Biochemist: How does a binder cover an exposed hydrophobic patch while accommodating the charges around it? The target is an ImmA/IrrE family metallo-endopeptidase from Halomonas.

Target: MSCRKLTTKVTPQSRESIQCEAQSFRDTLELSAPKVPIVHIYEVLQHVAEDELDLEVLEDDELPDEEAKTFPDTRLVQVRQSVYDAAFDGHARSRFTLAHELGHYFMHRDQPASFSRATNFPIFCDSEWQADRFASELLIDRRLFDSSWSVEQIMETFGVSRKAAKIALDDKLDEEKKKGHS

Starting binder: NKELKEIFFAKMRKYEKELRKILEDVEKSDLNDDAKEEIKEIAQKMLEYIKEFMEEIEQTEDEEELEEIFEYFLLVFRLALLIIQNIIRNNQ

In silico complex, binder last:
Amino acid sequence: MSCRKLTTKVTPQSRESIQCEAQSFRDTLELSAPKVPIVHIYEVLQHVAEDELDLEVLEDDELPDEEAKTFPDTRLVQVRQSVYDAAFDGHARSRFTLAHELGHYFMHRDQPASFSRATNFPIFCDSEWQADRFASELLIDRRLFDSSWSVEQIMETFGVSRKAAKIALDDKLDEEKKKGHS
Amino acid sequence: NKELKEIFFAKMRKYEKELRKILEDVEKSDLNDDAKEEIKEIAQKMLEYIKEFMEEIEQTEDEEELEEIFEYFLLVFRLALLIIQNIIRNNQ
């Protein structure tokens, strides 16, 4: 049984809008390699923009219910020490966790106060769904591969899990089918 | 390397002009006051960083160190732009 983070209602974003936002993020950074240096981005973001990001790396028992948590309006990200260290070491799941929280940081500020009480809303308004989409699109740039790639090539190129790579490949196949002769 | 420093200074002066243009455009915009102030604070901090990086580059002679300093500056500047773009997008 999977445990889901508590989700909240946010302003709607389509899959395409989140894809464009993640691609714009990558393009603005002009990364030298396909693998996003997510920990280094956090370090620079925290160091340079002191009022823009507060990162608390907490002992695991200080954050017992979740691996990481973002408070977008106060620009705070909390993460377990073990998760941060694993992401630094290149572990795919922890890198995804950090990218997910970065999605909350960039997309989920200044939401209407009434949304915090909402309990029934479409997936395009779901904060956890949006953050997952952002993390996937940020870490796996769909412009850099095509459907002839293996799952393993995507995993190695982007530093992501097999599950994330398979989802991205399936999405790429669907995209190519919509554009024509498949 | 004196030629390398001049290339980096030229790029940094171009970025300085971009920040000043952002400050002018933000002031003329219909963004709310909190968004305008947040963008101004970031841009002004970046203008000060440009001065600090130019001074550090001026005092550095090792080519590998010069490239490391400039690469760090580029990441700092590009992340600041991302934050500014995000504020604008969220407050249109």
């Amino acid at each position: 049984m999977s445990c889901r983070k508590l989700t909240t209602k946010v302003t709607p974003q389509s899959r395409e809008s989140i894809q464009c936002e993640a691609q714009s993020f990558r393009d603005t950074l002009e990364l030298s390699a396909p693998k996003v240096p997510i920990v280094h981005i956090y370090e620079v973001l925290q160091h340079v923009a002191e009022d823009e990001l507060d990162l608390e790396v907490l002992e695991d028992d200080e954050l017992p219910d979740e691996e990481a948590k973002t408070f977008p309006d106060t620009r705070l990200v909390q993460v377990r020490q073990s998760v941060y260290d694993a992401a630094f070491d290149g572990h795919a799941r922890s890198r995804f966790t950090l990218a997910h929280e970065l999605g909350h940081y960039f997309m989920h500020r200044d939401q209407p106060a009434s949304f915090s009480r909402a309990t029934n809303f479409p997936i395009f308004c779901d904060s956890e769904w949006q953050a997952d989409r952002f993390a996937s699109e940020l870490l796996i740039d769909r412009r850099l591969f095509d459907s002839s790639w293996s799952v393993e090539q995507i995993m190695e190129t982007f530093g992501v899990s097999r599950k994330a790579a398979k989802i991205a490949l399936d999405d790429k196949l669907d995209e190519e089918k919509k554009k024509g002769h498949s | 390397n004196k030629e390398l420093k001049e290339i980096f200074f030229a790029k940094m002066r171009k970025y300085e002009k971009e920040l000043r243009k952002i400050l002018e455009d933000v002031e003329k915009s219909d963004l709310n006051d909190d968004a305008k102030e947040e963008i101004k604070e970031i841009a002004q901090k970046m203008l000060e960083y440009i001065k600090e990086f130019m001074e550090e580059i001026e005092q550095t002679e090792d080519e590998e160190e010069l490239e490391e300093i400039f690469e760090y500056f580029l990441l700092v500047f590009r992340l600041a732009l991302l934050i500014i773009q995000n504020i604008i997008r969220n407050n249109q």

Structural biologist: The binder's third helix lays Leu75, Leu79, Leu82 and Ile83 against the target's Phe25, Leu29, Val44 and Leu45, while binder Arg78 pairs with target Glu30. All structures and binding outcomes here are computed, not measured.

Biochemist: How would you rate Asn86→Ser, on that helix?

Structural biologist: Most likely very beneficial, so it becomes the running best. Serine keeps asparagine's hydrogen bond to the backbone of target Phe106, and binder Leu82 now reaches that residue. A smaller side chain may let the helix settle closer.

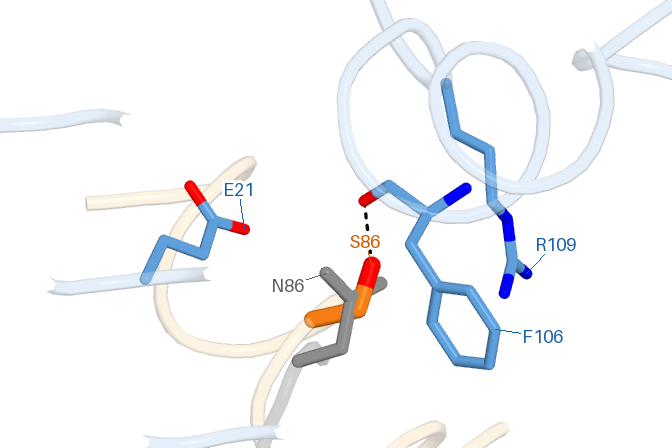
Asn86→Ser near target Glu21, Phe106 and Arg109, with the old side chain gray, the new one orange and target residues blue. Throughout, dashed lines are the polar contacts of just the one model drawn; the text goes by what most predictions agree on, which may be fewer bonds.

Biochemist: Would you expect Tyr49→Met, on the second helix, to weaken binding?

Structural biologist: No, better binding is predicted, and it carries forward. Tyrosine touched target Val48 and hydrogen-bonded to the His47 backbone, whereas methionine only grazes the target. Binder Lys45 gains contact with target Ala49, but the contacts don't clearly explain the benefit.

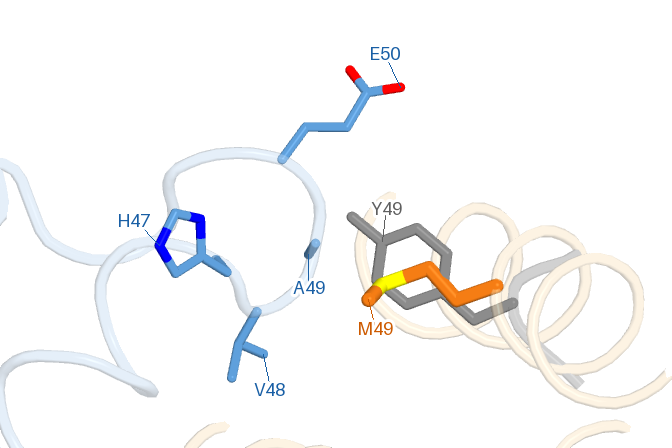
Tyr49→Met beside target His47, Val48, Ala49 and Glu50.

Biochemist: Is Gln85→Asn + Ser86→Ala an improvement?

Structural biologist: No, it's predicted to be on par, so the running best stays. Position 85 loses only a faint contact with target Thr28, and alanine rests on Phe106 as serine does. Smallness may matter more than the hydroxyl at 86.

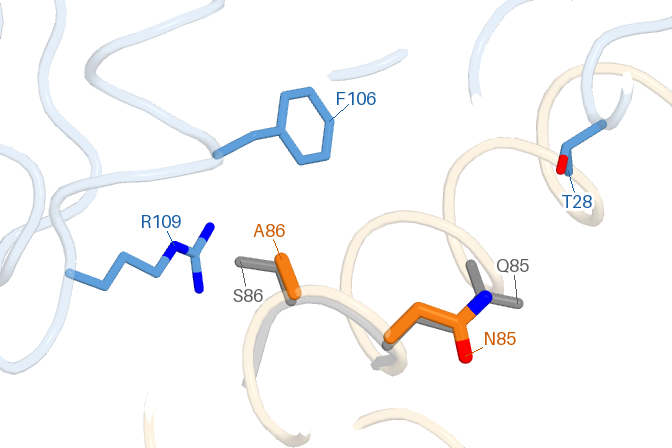
Gln85→Asn + Ser86→Ala with target Thr28, Phe106 and Arg109.

Biochemist: How does Met46→Phe + Ala80→Pro rate?

Structural biologist: Very harmful, most likely. Phenylalanine lies against target Val48, which methionine only brushed, but binder Tyr72 loses target Val44. Proline lacks a backbone amide hydrogen and may distort the third helix, though the two effects can't be separated.

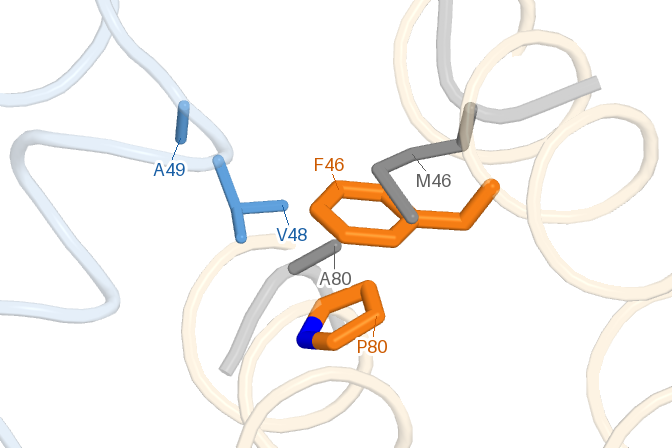
Met46→Phe + Ala80→Pro near target Val48 and Ala49.

Biochemist: Should Ala80→Val + Leu82→Phe bind less well than the running best?

Structural biologist: Yes, much weaker binding is anticipated. Valine presses on target Val48, and phenylalanine trades Leu29 for Glu21 and Ser24. Binder Ile83 loses Leu45 and Val48, and Arg78 loses its hydrogen bond to the Leu29 backbone. The added bulk may unseat the helix.

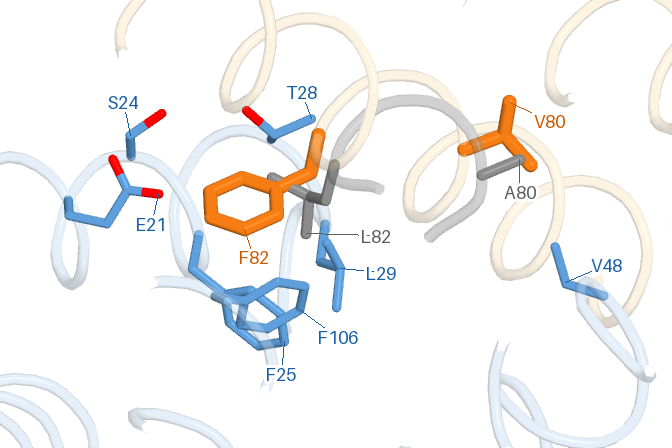
Ala80→Val + Leu82→Phe among target Phe25, Thr28, Leu29, Val48 and Phe106.

Biochemist: Does Leu75→Met + Arg89→Lys improve on the running best?

Structural biologist: Yes, it's a predicted improvement, and both mutations are kept. Methionine holds target Val44 but gives up leucine's contact with His40. Lysine preserves the salt bridge to target Glu21 and adds a hydrogen bond to Gln13. Either mutation could be responsible.

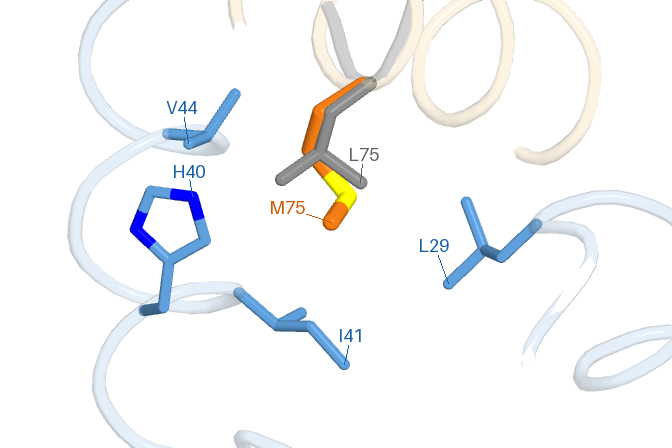
Leu75→Met beside target Leu29, His40, Ile41 and Val44.

Biochemist: What rating would you give Val76→Ala?

Structural biologist: Neutral, most likely, so valine stays. Alanine largely withdraws from target Val44 and Val48, while binder Tyr72 gains a hydrogen bond and packing with target His47. That may offset the loss.

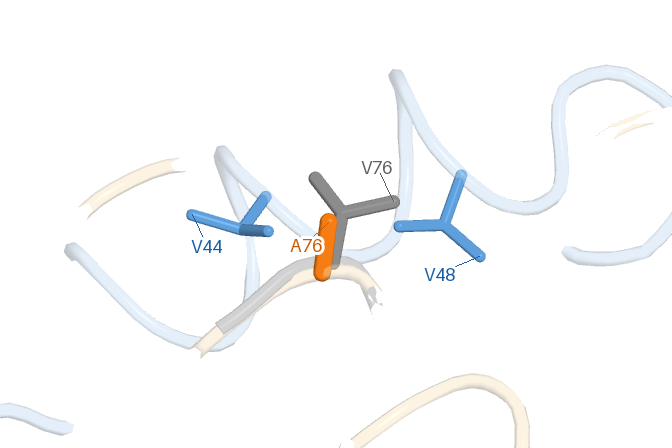
Val76→Ala facing target Val44 and Val48.

Biochemist: Would you anticipate weaker binding from Ile83→Leu?

Structural biologist: Yes, the prediction is far weaker. Leucine keeps target Leu45, Glu52 and Phe106 but exchanges Val48 for Tyr105, and binder Lys45 loses Ala49. Moving the side chain's branch outward seems to fit poorly in this version of the binder.

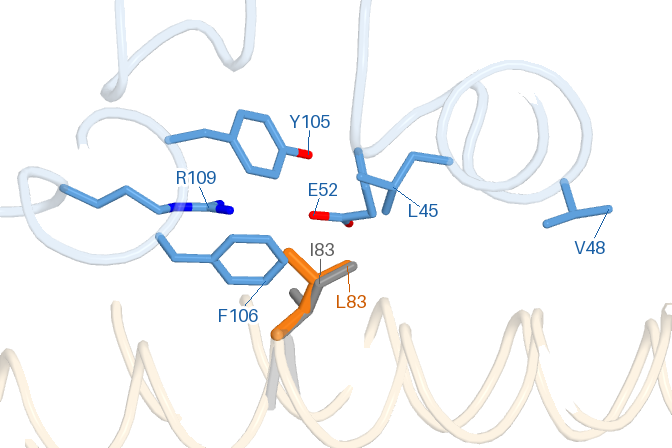
Ile83→Leu among target Leu45, Val48, Glu52, Tyr105 and Phe106.

Biochemist: Is Glu48→Lys + Ile83→Leu a step forward?

Structural biologist: No, it's predicted to be a long step backward. Binder position 48 has no lasting target contact with either charge. Leucine again gains Tyr105 and loses Val48, now dropping Glu52 too. The charge reversal apparently offers no rescue.

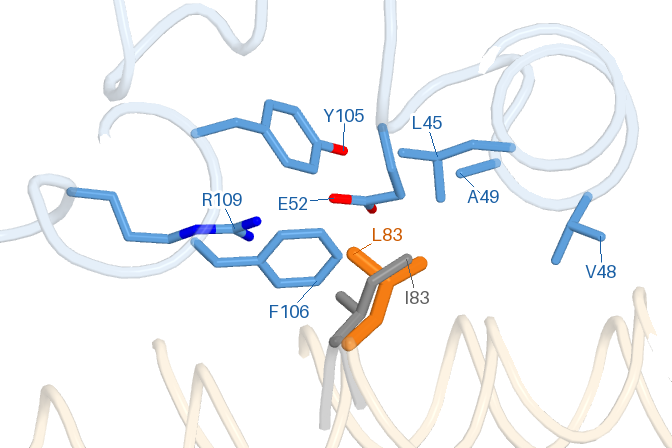
Ile83→Leu with target Leu45, Val48, Glu52, Tyr105 and Phe106.

Biochemist: How do you rate Lys45→Ala + Leu82→Ala + Lys89→His?

Structural biologist: Probably very harmful. The salt bridges from Lys45 to target Glu50 and from Lys89 to Glu21 both disappear. Leu82 covered target Phe25, Thr28, Leu29 and Phe106, while alanine reaches only Phe25. Any of these losses could contribute.

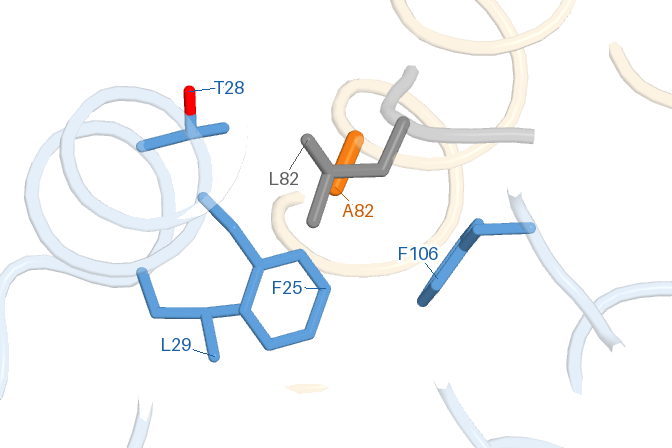
Leu82→Ala facing target Phe25, Thr28, Leu29 and Phe106.

Biochemist: Would Lys45→Ile + Gln85→Leu be expected to bind less well?

Structural biologist: Yes, weaker binding is expected. Isoleucine still touches target Ala49 but cannot pair with Glu50, and Leu85 finds no consistent partner. The design seems to surrender a salt bridge without gaining hydrophobic packing.

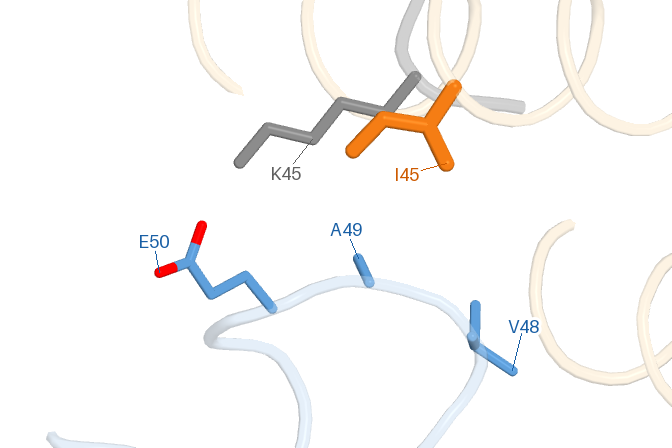
Lys45→Ile beside target Val48, Ala49 and Glu50.

Biochemist: Is Met75→Leu + Ala80→Leu better than the running best?

Structural biologist: No, it's computed to be far worse. Leu75 regains target His40 and Leu80 presses on Val48, but binder Ile83 loses Leu45 and Val48, just as in the Val80 design. That repetition suggests crowding at 80, though neither design isolates it.

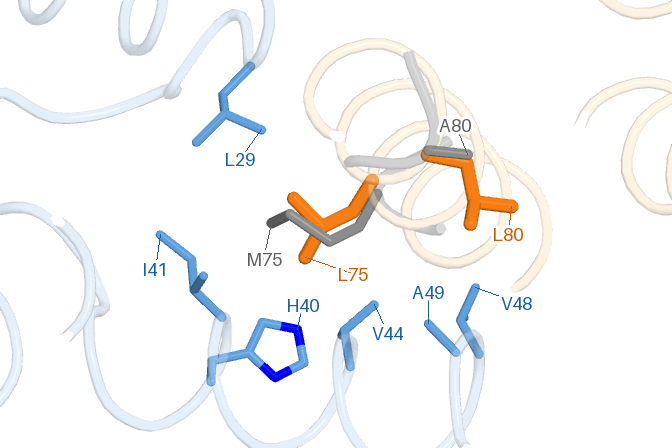
Met75→Leu + Ala80→Leu near target His40, Ile41, Val44 and Val48.

Biochemist: What is your rating for Tyr15→Asp + Val76→Ala + Ile83→Leu?

Structural biologist: Beneficial, most likely, and all three carry forward. Position 15, on the first helix, stays clear of the target, and Ala76 eases off Val44 and Val48. Leu83 keeps Leu45 and Phe106, swapping Val48 and Glu52 for Ala49 and Tyr105. Alone, Ala76 was neutral and Leu83 very unfavorable, so the combination seems to matter. Perhaps trimming 76 lets leucine seat differently, but Asp15 may also contribute.

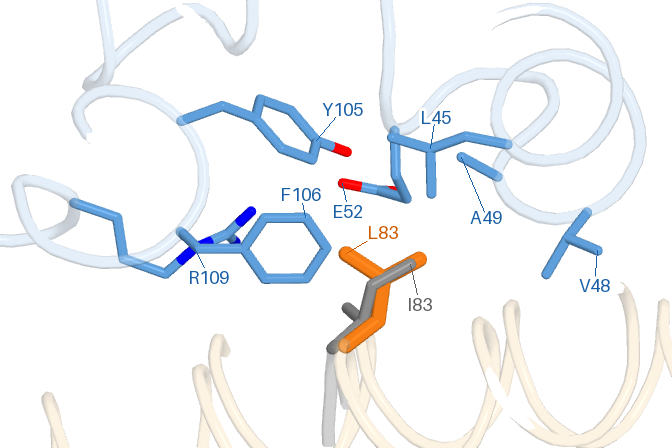
Ile83→Leu among target Leu45, Ala49, Tyr105 and Phe106.

Biochemist: Would you expect Arg78→Tyr to cost binding?

Structural biologist: No, comparable binding is anticipated, and arginine stays. Tyrosine covers the same target residues, Thr28, Leu29 and Glu30, without the salt bridge or backbone hydrogen bond. Packing here may count for more than charge.

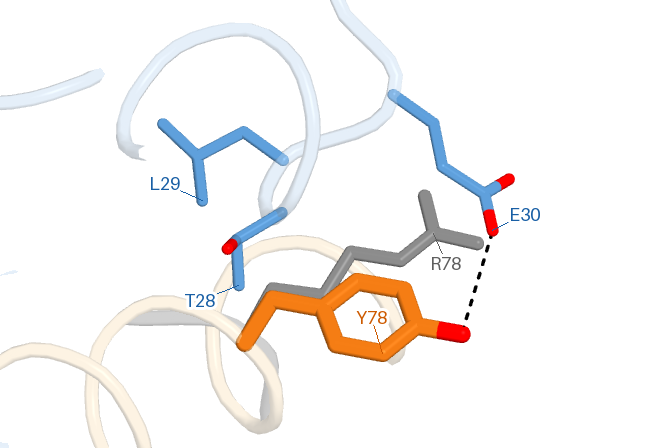
Arg78→Tyr against target Thr28, Leu29 and Glu30.

Biochemist: Is Met75→Trp + Arg78→Lys an improvement?

Structural biologist: No, it's a predicted step backward. Lysine reproduces arginine's contacts, and tryptophan adds target Leu29, Leu31 and Pro37 to methionine's. However, binder Tyr72 loses His40, and Ser86 loses its hydrogen bond to Arg109. The large ring may displace the helix.

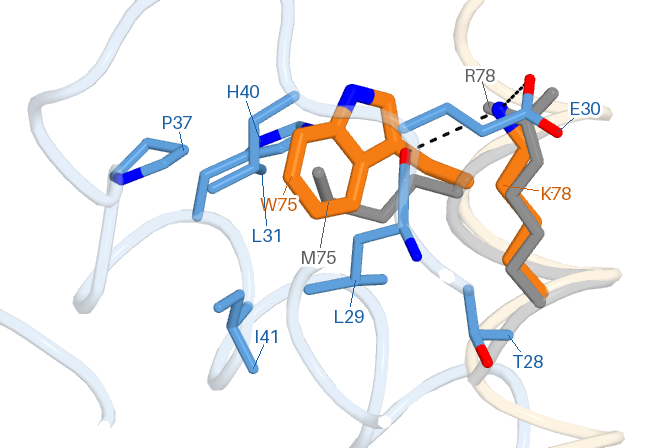
Met75→Trp + Arg78→Lys with target Leu29, Glu30, Leu31, Pro37, His40 and Ile41.

Biochemist: Which design comes out best overall?

Structural biologist: The one combining Tyr15→Asp, Tyr49→Met, Leu75→Met, Val76→Ala, Ile83→Leu, Asn86→Ser and Arg89→Lys. It is predicted to bind far better than the starting binder, with a confidently modelled interface.

Final binder: NKELKEIFFAKMRKDEKELRKILEDVEKSDLNDDAKEEIKEIAQKMLEMIKEFMEEIEQTEDEEELEEIFEYFLMAFRLALLLIQSIIKNNQ

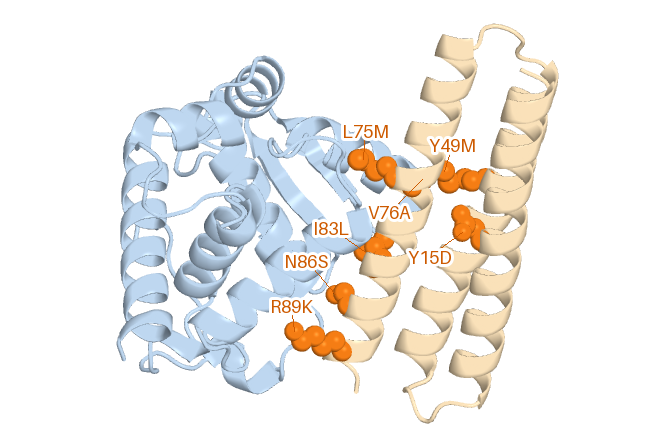
The final complex, with the target pale blue, the binder pale orange and side chains that differ from the start as orange spheres.

Biochemist: So what does this target want from a binder?

Structural biologist: The predictions favor medium-sized hydrophobic side chains along the binder's third helix: Met75 on target Ile41 and Val44, Leu79 on Leu29 and Leu45, and Leu82 on Phe25. At 83, leucine is favored only alongside Ala76 and Asp15, and otherwise isoleucine does better.

Around that core, they favor a small residue at 86 beside target Phe106, methionine over tyrosine at 49, and lysines at 45 and 89 near Glu50 and Glu21. Position 78 accepts arginine or tyrosine. They argue against replacing Ala80 with proline or bulkier aliphatic residues, placing large rings at 75 or 82, or shrinking 82 to alanine, although all of those mutations came bundled with others.